A lysine stood out on the target, a YcgL domain-containing protein from Gammaproteobacteria. Set in a strand, it offered both a charged tip and a long hydrocarbon stem, and the starting antibody Fv met it with an acidic side chain and aromatic rings. All structures and binding outcomes here were predicted by computation, and none was measured in an experiment.

Target sequence: MYIFSVTAKTRHDIEGFSKGQEVPFIVYINFKDLYGAEKLCQIFVIKEGFYDVVIEKRKLITEKSLQDQSLVEKDKALQEALKTGYTIQLFSRH

Starting Fv: VH: EVTLKESGPALVKPTQTLTLTCTFSGFRLRISFLGVGWIRQPPGKALEWLANIEYDDDKNYNPSLKNRLTISKDTSKNQVVLTMTNMDPVDTATYYCARAFSTRYDVWGQGTMVTVSS VL: DIQMTQSPSSLSASVGDRVTITCLASEDVDGRLAWYQQKPGKAPKLLIYAARFLESGVPSRFSGSGSGTDYTLTISSLQPEDFATYYCQQAGGTSWTFGGGTKVEIK

Predicted structure:
């Protein structure tokens, strides 16, 4: 599984962000190939109503980390991505 | 609310080892782009990066200080610990811990002043 | 290790002036650059991340630009609360590096 730190601008007002405002995300993609995972990341963020997409950072989630129940058990976004193939989580400081 | 607070001795003698603890709340080190970093600032001087640690124990150190620094975490206590060996008067500085998110420090502790003198 | 050359080291300006601060990286950092404001006795505060994105709650008179090795922080109309020291910080490599700082003073 790959995760991506992403910032994009919202096309519409959303909770905590005004139209055109920069929104940070963590995007989870359950896919084996980095190139494919990056393309899916961009596609899904754009489809959710965002533009000007920048991938700031990438990380491979190791099999060791996925087997650590203390990390996985409390992470709803990760659990959803394991089930459905992806999750887009807005990163909020609040 | 996300907060971080530095704790440790205000005064250290030359050659001693400094141990600083960062206690944080409002977040946990989990599978993400969150980490904790340490930055210092000598009086009247620029910020100097020391080290970062991530949830998976990925650790990165300032290369010029790497042989003197050790960073560790205790996720059950929401703490990150920095040790710096062989302290010298030039290491007198304010020491900050900060939350690293992706490529930036988005929340900083208030800092703790450490004086190294005889 | 990626080194940051920040310029100028200090400048004097008046309220309402346009202020420009630059950072030059020794290697391409691919836009992984942040800008911080620090007032005396206070911790730094994040202003700009990923070269050009404004942190939440930061006034729109602050902007960032640049790519590759060359990055700029601009304050479009300086306000009294903007007299501070500014730092850039790169995250293009595994080691992070701060610039030497720019002190913005009252003229």
């Amino acid at each position: 599984m790959y995760i991506f730190s992403v910032t994009a601008k919202t096309r519409h007002d959303i909770e905590g962000f005004s139209k055109g405002q920069e929104v940070p995300f963590i995007v989870y993609i359950n896919f084996k190939d980095l190139y494919g995972a990056e393309k899916l990341c961009q596609i899904f963020v754009i489809k959710e109503g965002f533009y000007d997409v920048v991938i700031e950072k990438r990380k491979l989630i190791t099999e060791k980390s996925l087997q650590d129940q203390s990390l996985v058990e409390k992470d709803k976004a990760l659990q959803e991505a394991l089930k459905t193939g992806y999750t887009i989580q807005l990163f909020s400081r609040h | 609310e996300v907060t971080l607070k530095e704790s440790g001795p205000a005064l250290v003698k030359p050659t001693q080892t400094l141990t600083l603890t960062c206690t944080f709340s409002g977040f946990r080190l989990r599978i993400s782009f969150l980490g904790v970093g340490w930055i210092r600032q000598p009086p009247g001087k620029a910020l100097e990066w020391l080290a970062n640690i991530e949830y998976d124990d990925d650790k990165n150190y300032n290369p010029s200080l790497k042989n003197r620094l050790t960073i560790s975490k205790d996720t059950s206590k929401n703490q990150v610990v920095l040790t710096m060996t062989n302290m010298d008067p030039v290491d007198t500085a304010t020491y900050y811990c900060a939350r690293a998110f992706s490529t930036r420090y988005d929340v900083w502790g208030q800092g703790t002043m450490v004086t190294v003198s005889s | 290790d990626i080194q940051m050359t920040q310029s100028p080291s200090s400048l004097s300006a008046s309220v309402g002036d346009r202020v420009t601060i630059t950072c030059l990286a020794s290697e391409d950092v691919d836009g992984r650059l942040a800008w911080y404001q620090q007032k005396p006795g206070k911790a730094p505060k994040l202003l700009i991340y990923a070269a050009r994105f404004l942190e939440s709650g930061v006034p729109s008179r602050f902007s960032g630009s640049g790519s590759g090795t060359d990055y700029t922080l601009t304050i479009s109309s300086l306000q009294p609360e903007d007299f501070a020291t500014y730092y850039c910080q790169q995250a293009g490599g595994t080691s992070w590096t701060f610039g030497g700082g720019t002190k913005v003073e009252i003229k």

H: and L: mark heavy- and light-chain residues, numbered sequentially along each chain, and unprefixed residues are the target's. Each trial was built on and compared with the reference, the best design up to that point.

## Trial 1: H:I31M

H:I31, in CDR-H1, rested against I61, S65 and L71. Swapping it for methionine gave a far poorer predicted binder, with no reliable pose. A compact, branched side chain may have suited this loop better than a long, flexible one.

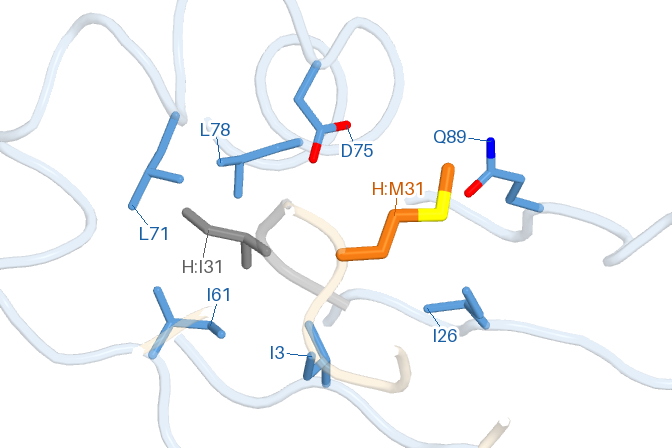
H:I31M laid onto the reference pose near target I61 and L71, with the old side chain gray, the new one orange and target residues blue. Throughout, dashed lines are the polar contacts of just the one model drawn; the text follows the consensus of the predictions, so the two can differ.

## Trial 2: H:S32V/H:S102Y/L:R52K

H:S32 only grazed I3, I26 and K59, while H:S102 in CDR-H3 hydrogen-bonded to S5 and made a backbone hydrogen bond with K57. In CDR-L2, L:R52 paired with D52 but lay near the like-charged K9. The modelled interface improved, and this variant became the reference.

H:V32 settled against I26, and H:Y102 lay on S5, P24 and E56, hydrogen-bonding to the F25 backbone. L:K52 gave up both the salt bridge and the close approach to K9. Elsewhere, H:D58 gained a salt bridge with K59. Added packing or reduced repulsion could have helped, but no swap was isolated.

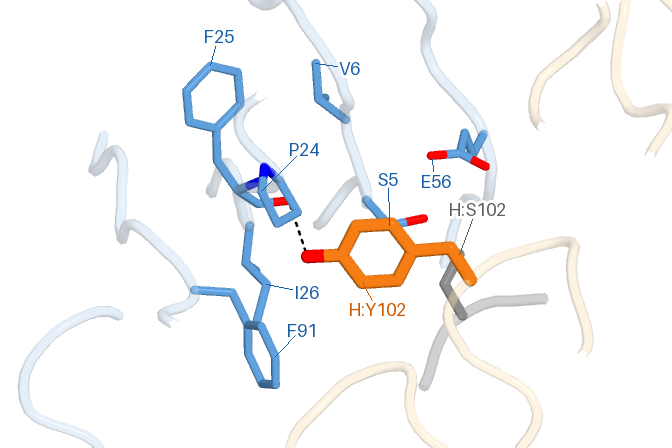
H:S102Y among target S5, P24, F25 and E56.

## Trial 3: H:Y102S/L:A91G/L:S95V

H:Y102 covered S5, P24 and E56, whereas the CDR-L3 residues L:A91 and L:S95 had no lasting target contact. Predicted binding was essentially unchanged, so the reference stayed. Serine recovered its hydrogen bonds to S5 and K57, and the new light-chain residues remained unengaged. H:E54 and H:D58 lost their salt bridges with K59, perhaps offsetting packing gained elsewhere.

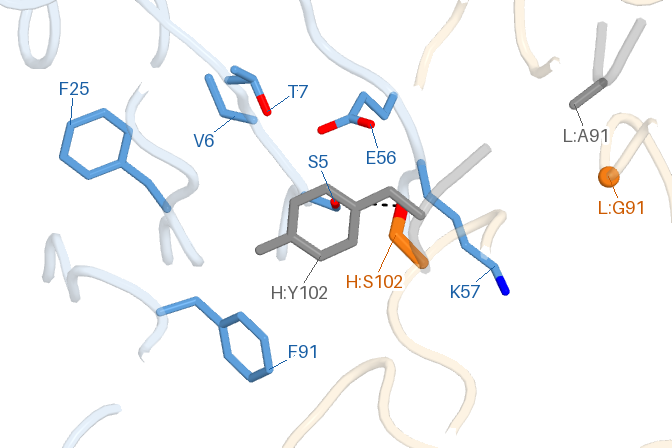
H:Y102S/L:A91G with target S5, E56 and K57.

## Trial 4: H:V32L/H:F101W/L:Y49T

H:V32 touched I26, H:F101 in CDR-H3 met P24 and F91, and the framework residue L:Y49 brushed T7 and E22. With these swaps the modelled interface deteriorated. Leucine kept I26 and tryptophan added R93, but L:T49 held no contact and H:F33 lost R58. The bulkier residues may have disturbed the fit, or the tyrosine may have been missed.

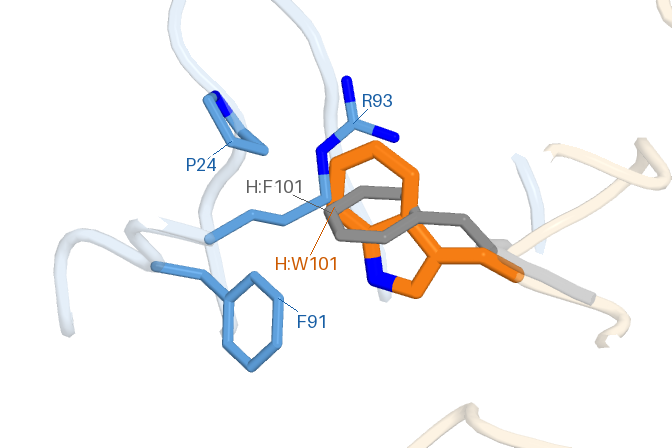
H:F101W beside target P24, F91 and R93.

## Trial 5: L:Y49A/L:F53R

Beside the lightly engaged L:Y49, the CDR-L2 ring of L:F53 spread over T7, K9, E22, D52 and V54. Replacing both made a poorer predicted binder. Alanine had no steady contact, and arginine formed salt bridges with E22 and D52 while approaching the positive K9. The new charge pairs apparently could not repay the lost aromatic packing.

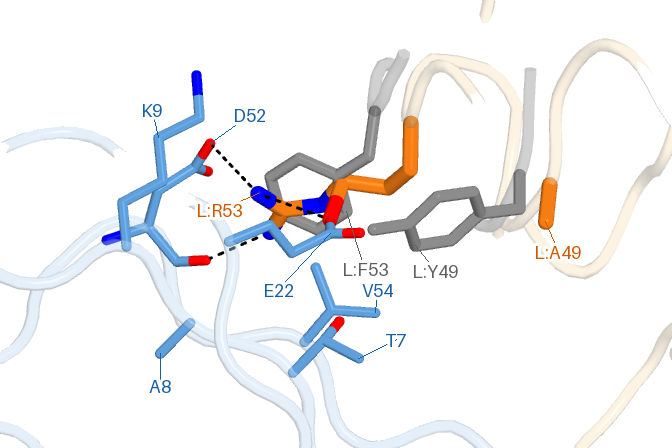
L:Y49A/L:F53R near target K9, E22, D52 and V54.

## Trial 6: H:F33Q

H:F33, in CDR-H1, nestled among I3, F4, S5, I26, K57, R58 and K59. The modelled interface deteriorated sharply with glutamine, and the Fv could not be placed with confidence. A polar amide probably made a poor substitute for a ring among hydrophobic residues and the stems of basic ones.

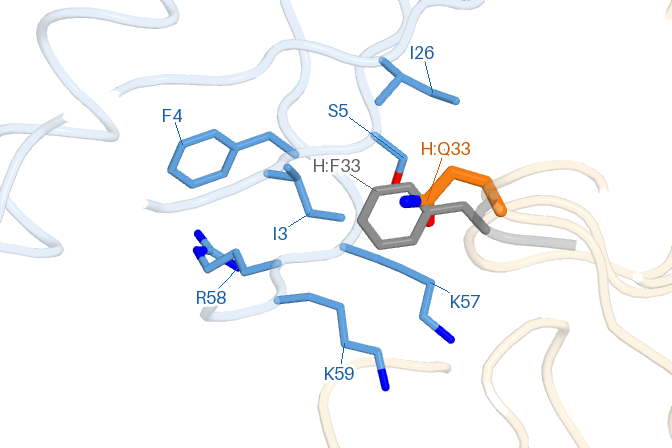
H:F33Q overlaid on the reference pose, with target I3, F4, I26 and K59.

## Trial 7: H:I31P/H:V32G/H:Y102S

In the reference, H:I31 touched F91, H:V32 touched I26, and H:Y102 lay across S5, P24 and E56. The variant was a poorer predicted binder. Its pose shifted, with H:P31 reaching I61 and L71 and making a backbone hydrogen bond with Y28. Serine formed its usual bonds, but H:G32 only skimmed I3 and I26, and H:F33 lost I26. Looser CDR-H1 packing was one plausible cause.

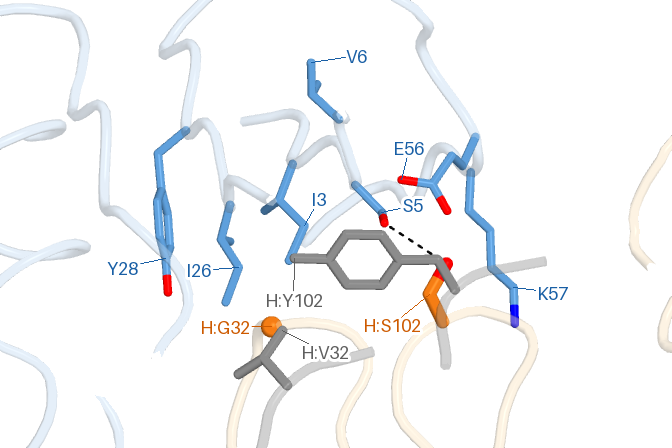
H:V32G/H:Y102S with target I3, S5, I26 and K57.

## Trial 8: L:F53I

This swap exchanged the ring spanning T7, K9, E22, D52 and V54 for a branched aliphatic group. The modelled interface deteriorated. Isoleucine retained only E22, suggesting that this patch needed the breadth of a ring as well as hydrophobicity.

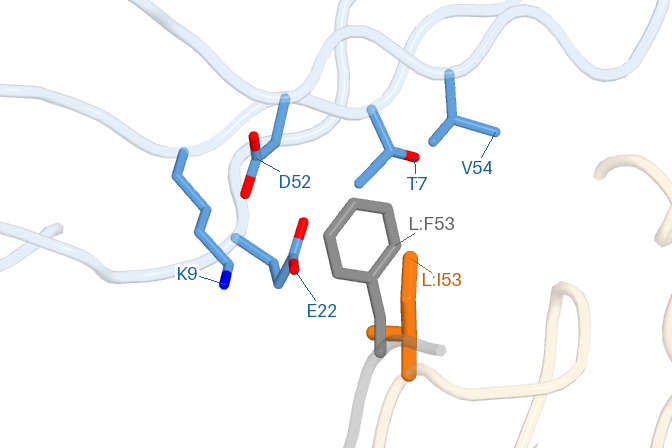
L:F53I facing target T7, E22 and V54.

## Trial 9: H:V32P/H:D58E

H:V32 leaned on I26, and H:D58 in CDR-H2 formed a salt bridge with K59. Together the swaps produced a better predicted binder, which became the reference. Both new residues kept the same partners, so the contacts did not explain the gain. Proline may have stiffened the loop, or the longer glutamate may have reached K59 more comfortably.

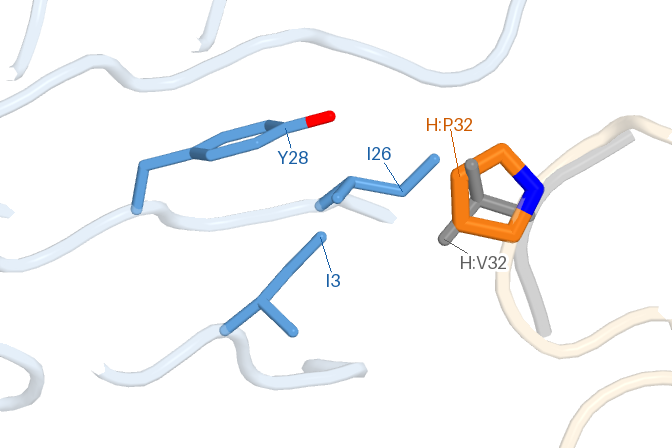
H:V32P beside target I3, I26 and Y28.

## Trial 10: H:F33W/L:K52M

H:F33 occupied its niche around I3 and I26, while L:K52 made only glancing contact with D52 and V54. The result was a much poorer predicted binder that lacked a dependable pose. Tryptophan may have been too large for the niche, although the methionine could also have contributed.

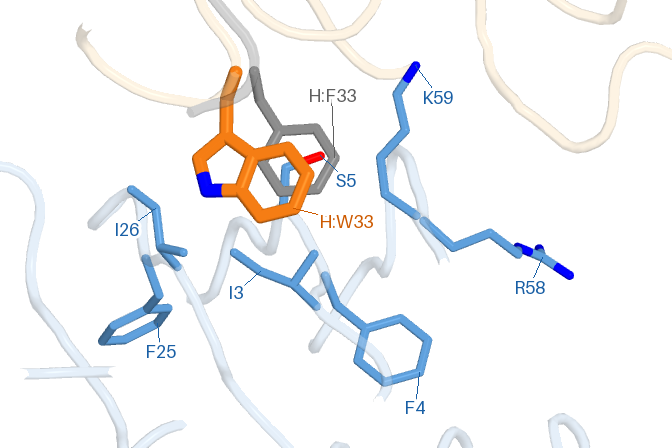
H:F33W laid onto the reference pose among target I3, F4, I26 and R58.

## Trial 11: H:Y102G

H:Y102 contacted S5, P24 and E56 and bonded to the F25 backbone. Without its side chain, the modelled interface deteriorated. Glycine scarcely reached S5 and K57, and H:Y55 lost K59. The likely problem was that glycine supplied neither tyrosine's packing nor serine's hydroxyl.

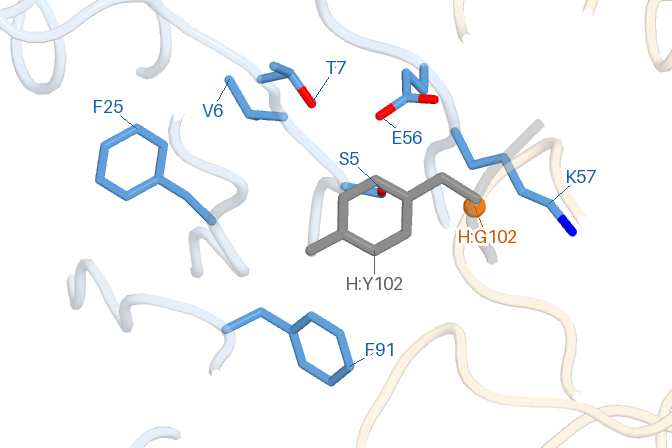
H:Y102G near target S5, F25, E56 and K57.

## Trial 12: H:F33G/H:Y102W/L:F53N

The old residues were all aromatic: H:F33 by I3 and I26, H:Y102 over S5 and P24, and L:F53 on the patch around E22. Swapping them yielded a poorer predicted binder. In a shifted pose, tryptophan covered S5, P24, I26 and E56, but glycine merely grazed P24 and asparagine kept only V54. H:E54 also lost its salt bridges with K57 and K59. Removing the phenylalanines probably let the Fv slide.

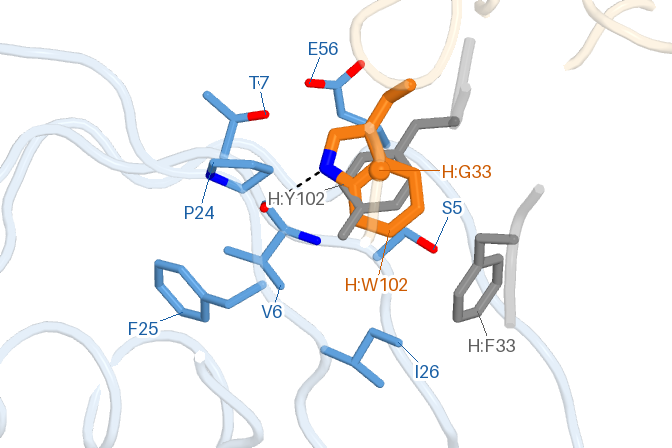
H:F33G/H:Y102W with target S5, V6, P24 and I26.

## Trial 13: H:Y102S

The tyrosine lying on S5, P24 and E56 was swapped for serine, this time alone. The modelled interface improved, making this variant the reference. The hydrogen bonds to S5 and K57 returned, H:F101 moved from P24 to I26, L:Y49 gained T7, and L:A50 gained E56. A small hydroxyl side chain seemingly let its neighbours settle while making polar links that glycine lacked. In trials 2, 3 and 7, the other differences may have masked this preference.

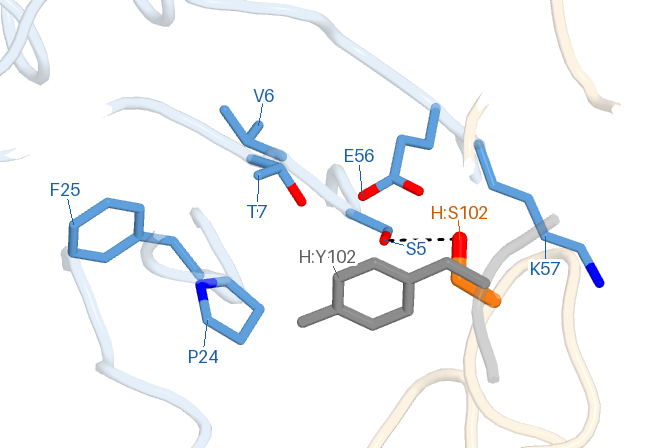
H:Y102S among target S5, P24, E56 and K57.

## Trial 14: H:F33G

H:F33 still lay against I26 and the strand segments from I3 to S5 and K57 to K59. Glycine alone made a far poorer predicted binder, for which no trustworthy pose emerged. Emptying the niche presumably removed an anchor. The milder loss in trial 12 may have reflected the alternative pose adopted there.

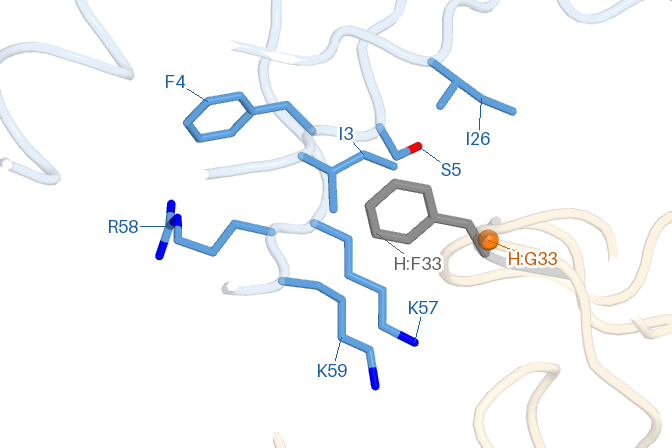
H:F33G superimposed on the reference pose, with target I3, S5, I26 and K59.

## Trial 15: H:I31T/H:R104G/L:F53Y

H:I31 now only brushed I26, H:R104 in CDR-H3 formed a salt bridge with E56, and L:F53 covered T7, E22 and V54. The modelled interface deteriorated severely, leaving no reliable pose to inspect. Losing the E56 salt bridge was a plausible cause, but the effects of the swaps could not be separated.

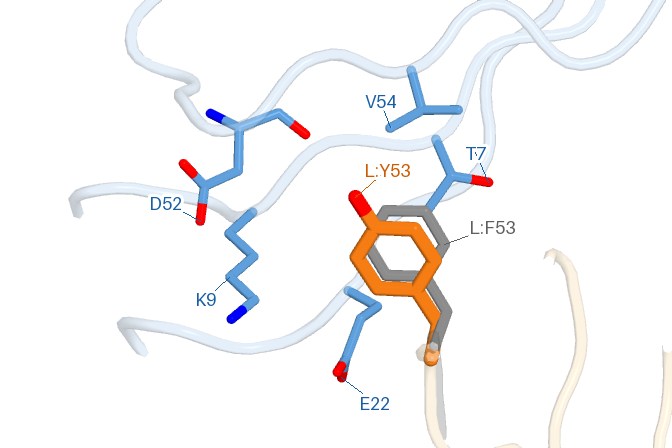
L:F53Y laid onto the reference pose near target T7, E22 and V54.

## The resulting design

The best design came from trial 13. It differed from the start by H:S32P/H:D58E/L:R52K and was a far better predicted binder, with a confidently modelled interface.

Final Fv: VH: EVTLKESGPALVKPTQTLTLTCTFSGFRLRIPFLGVGWIRQPPGKALEWLANIEYDDEKNYNPSLKNRLTISKDTSKNQVVLTMTNMDPVDTATYYCARAFSTRYDVWGQGTMVTVSS VL: DIQMTQSPSSLSASVGDRVTITCLASEDVDGRLAWYQQKPGKAPKLLIYAAKFLESGVPSRFSGSGSGTDYTLTISSLQPEDFATYYCQQAGGTSWTFGGGTKVEIK

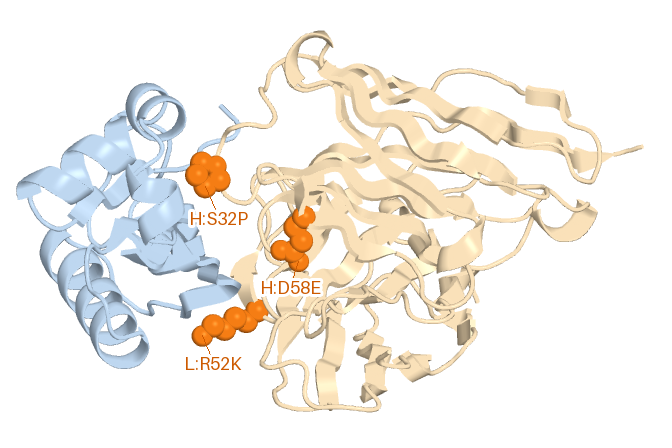
The whole final complex, with the target pale blue, the binder pale orange and the side chains that differ from the start as orange spheres.

The predictions favored phenylalanine at H:33, seated by I3 and I26, and at L:53, spread over T7, E22 and V54. H:P32, H:L34 and H:F101 extended the nonpolar packing across I3, I26 and F91. At H:102, a small hydrogen-bonding serine was preferred to tyrosine, and tyrosine to glycine.

The favored design also matched the target's charges. H:E54, H:D56 and H:E58 gathered around the lysine K59, with H:E54 also reaching K57, while H:R104 paired with E56 and L:E55 with R93.

The clearest choices to avoid were glutamine or glycine at H:33, methionine at H:31, isoleucine at L:53 and glycine at H:102. Less certainly, because they came with other swaps, the predictions also discouraged tryptophan at H:33 or H:101, smaller residues at L:49 and the loss of H:R104.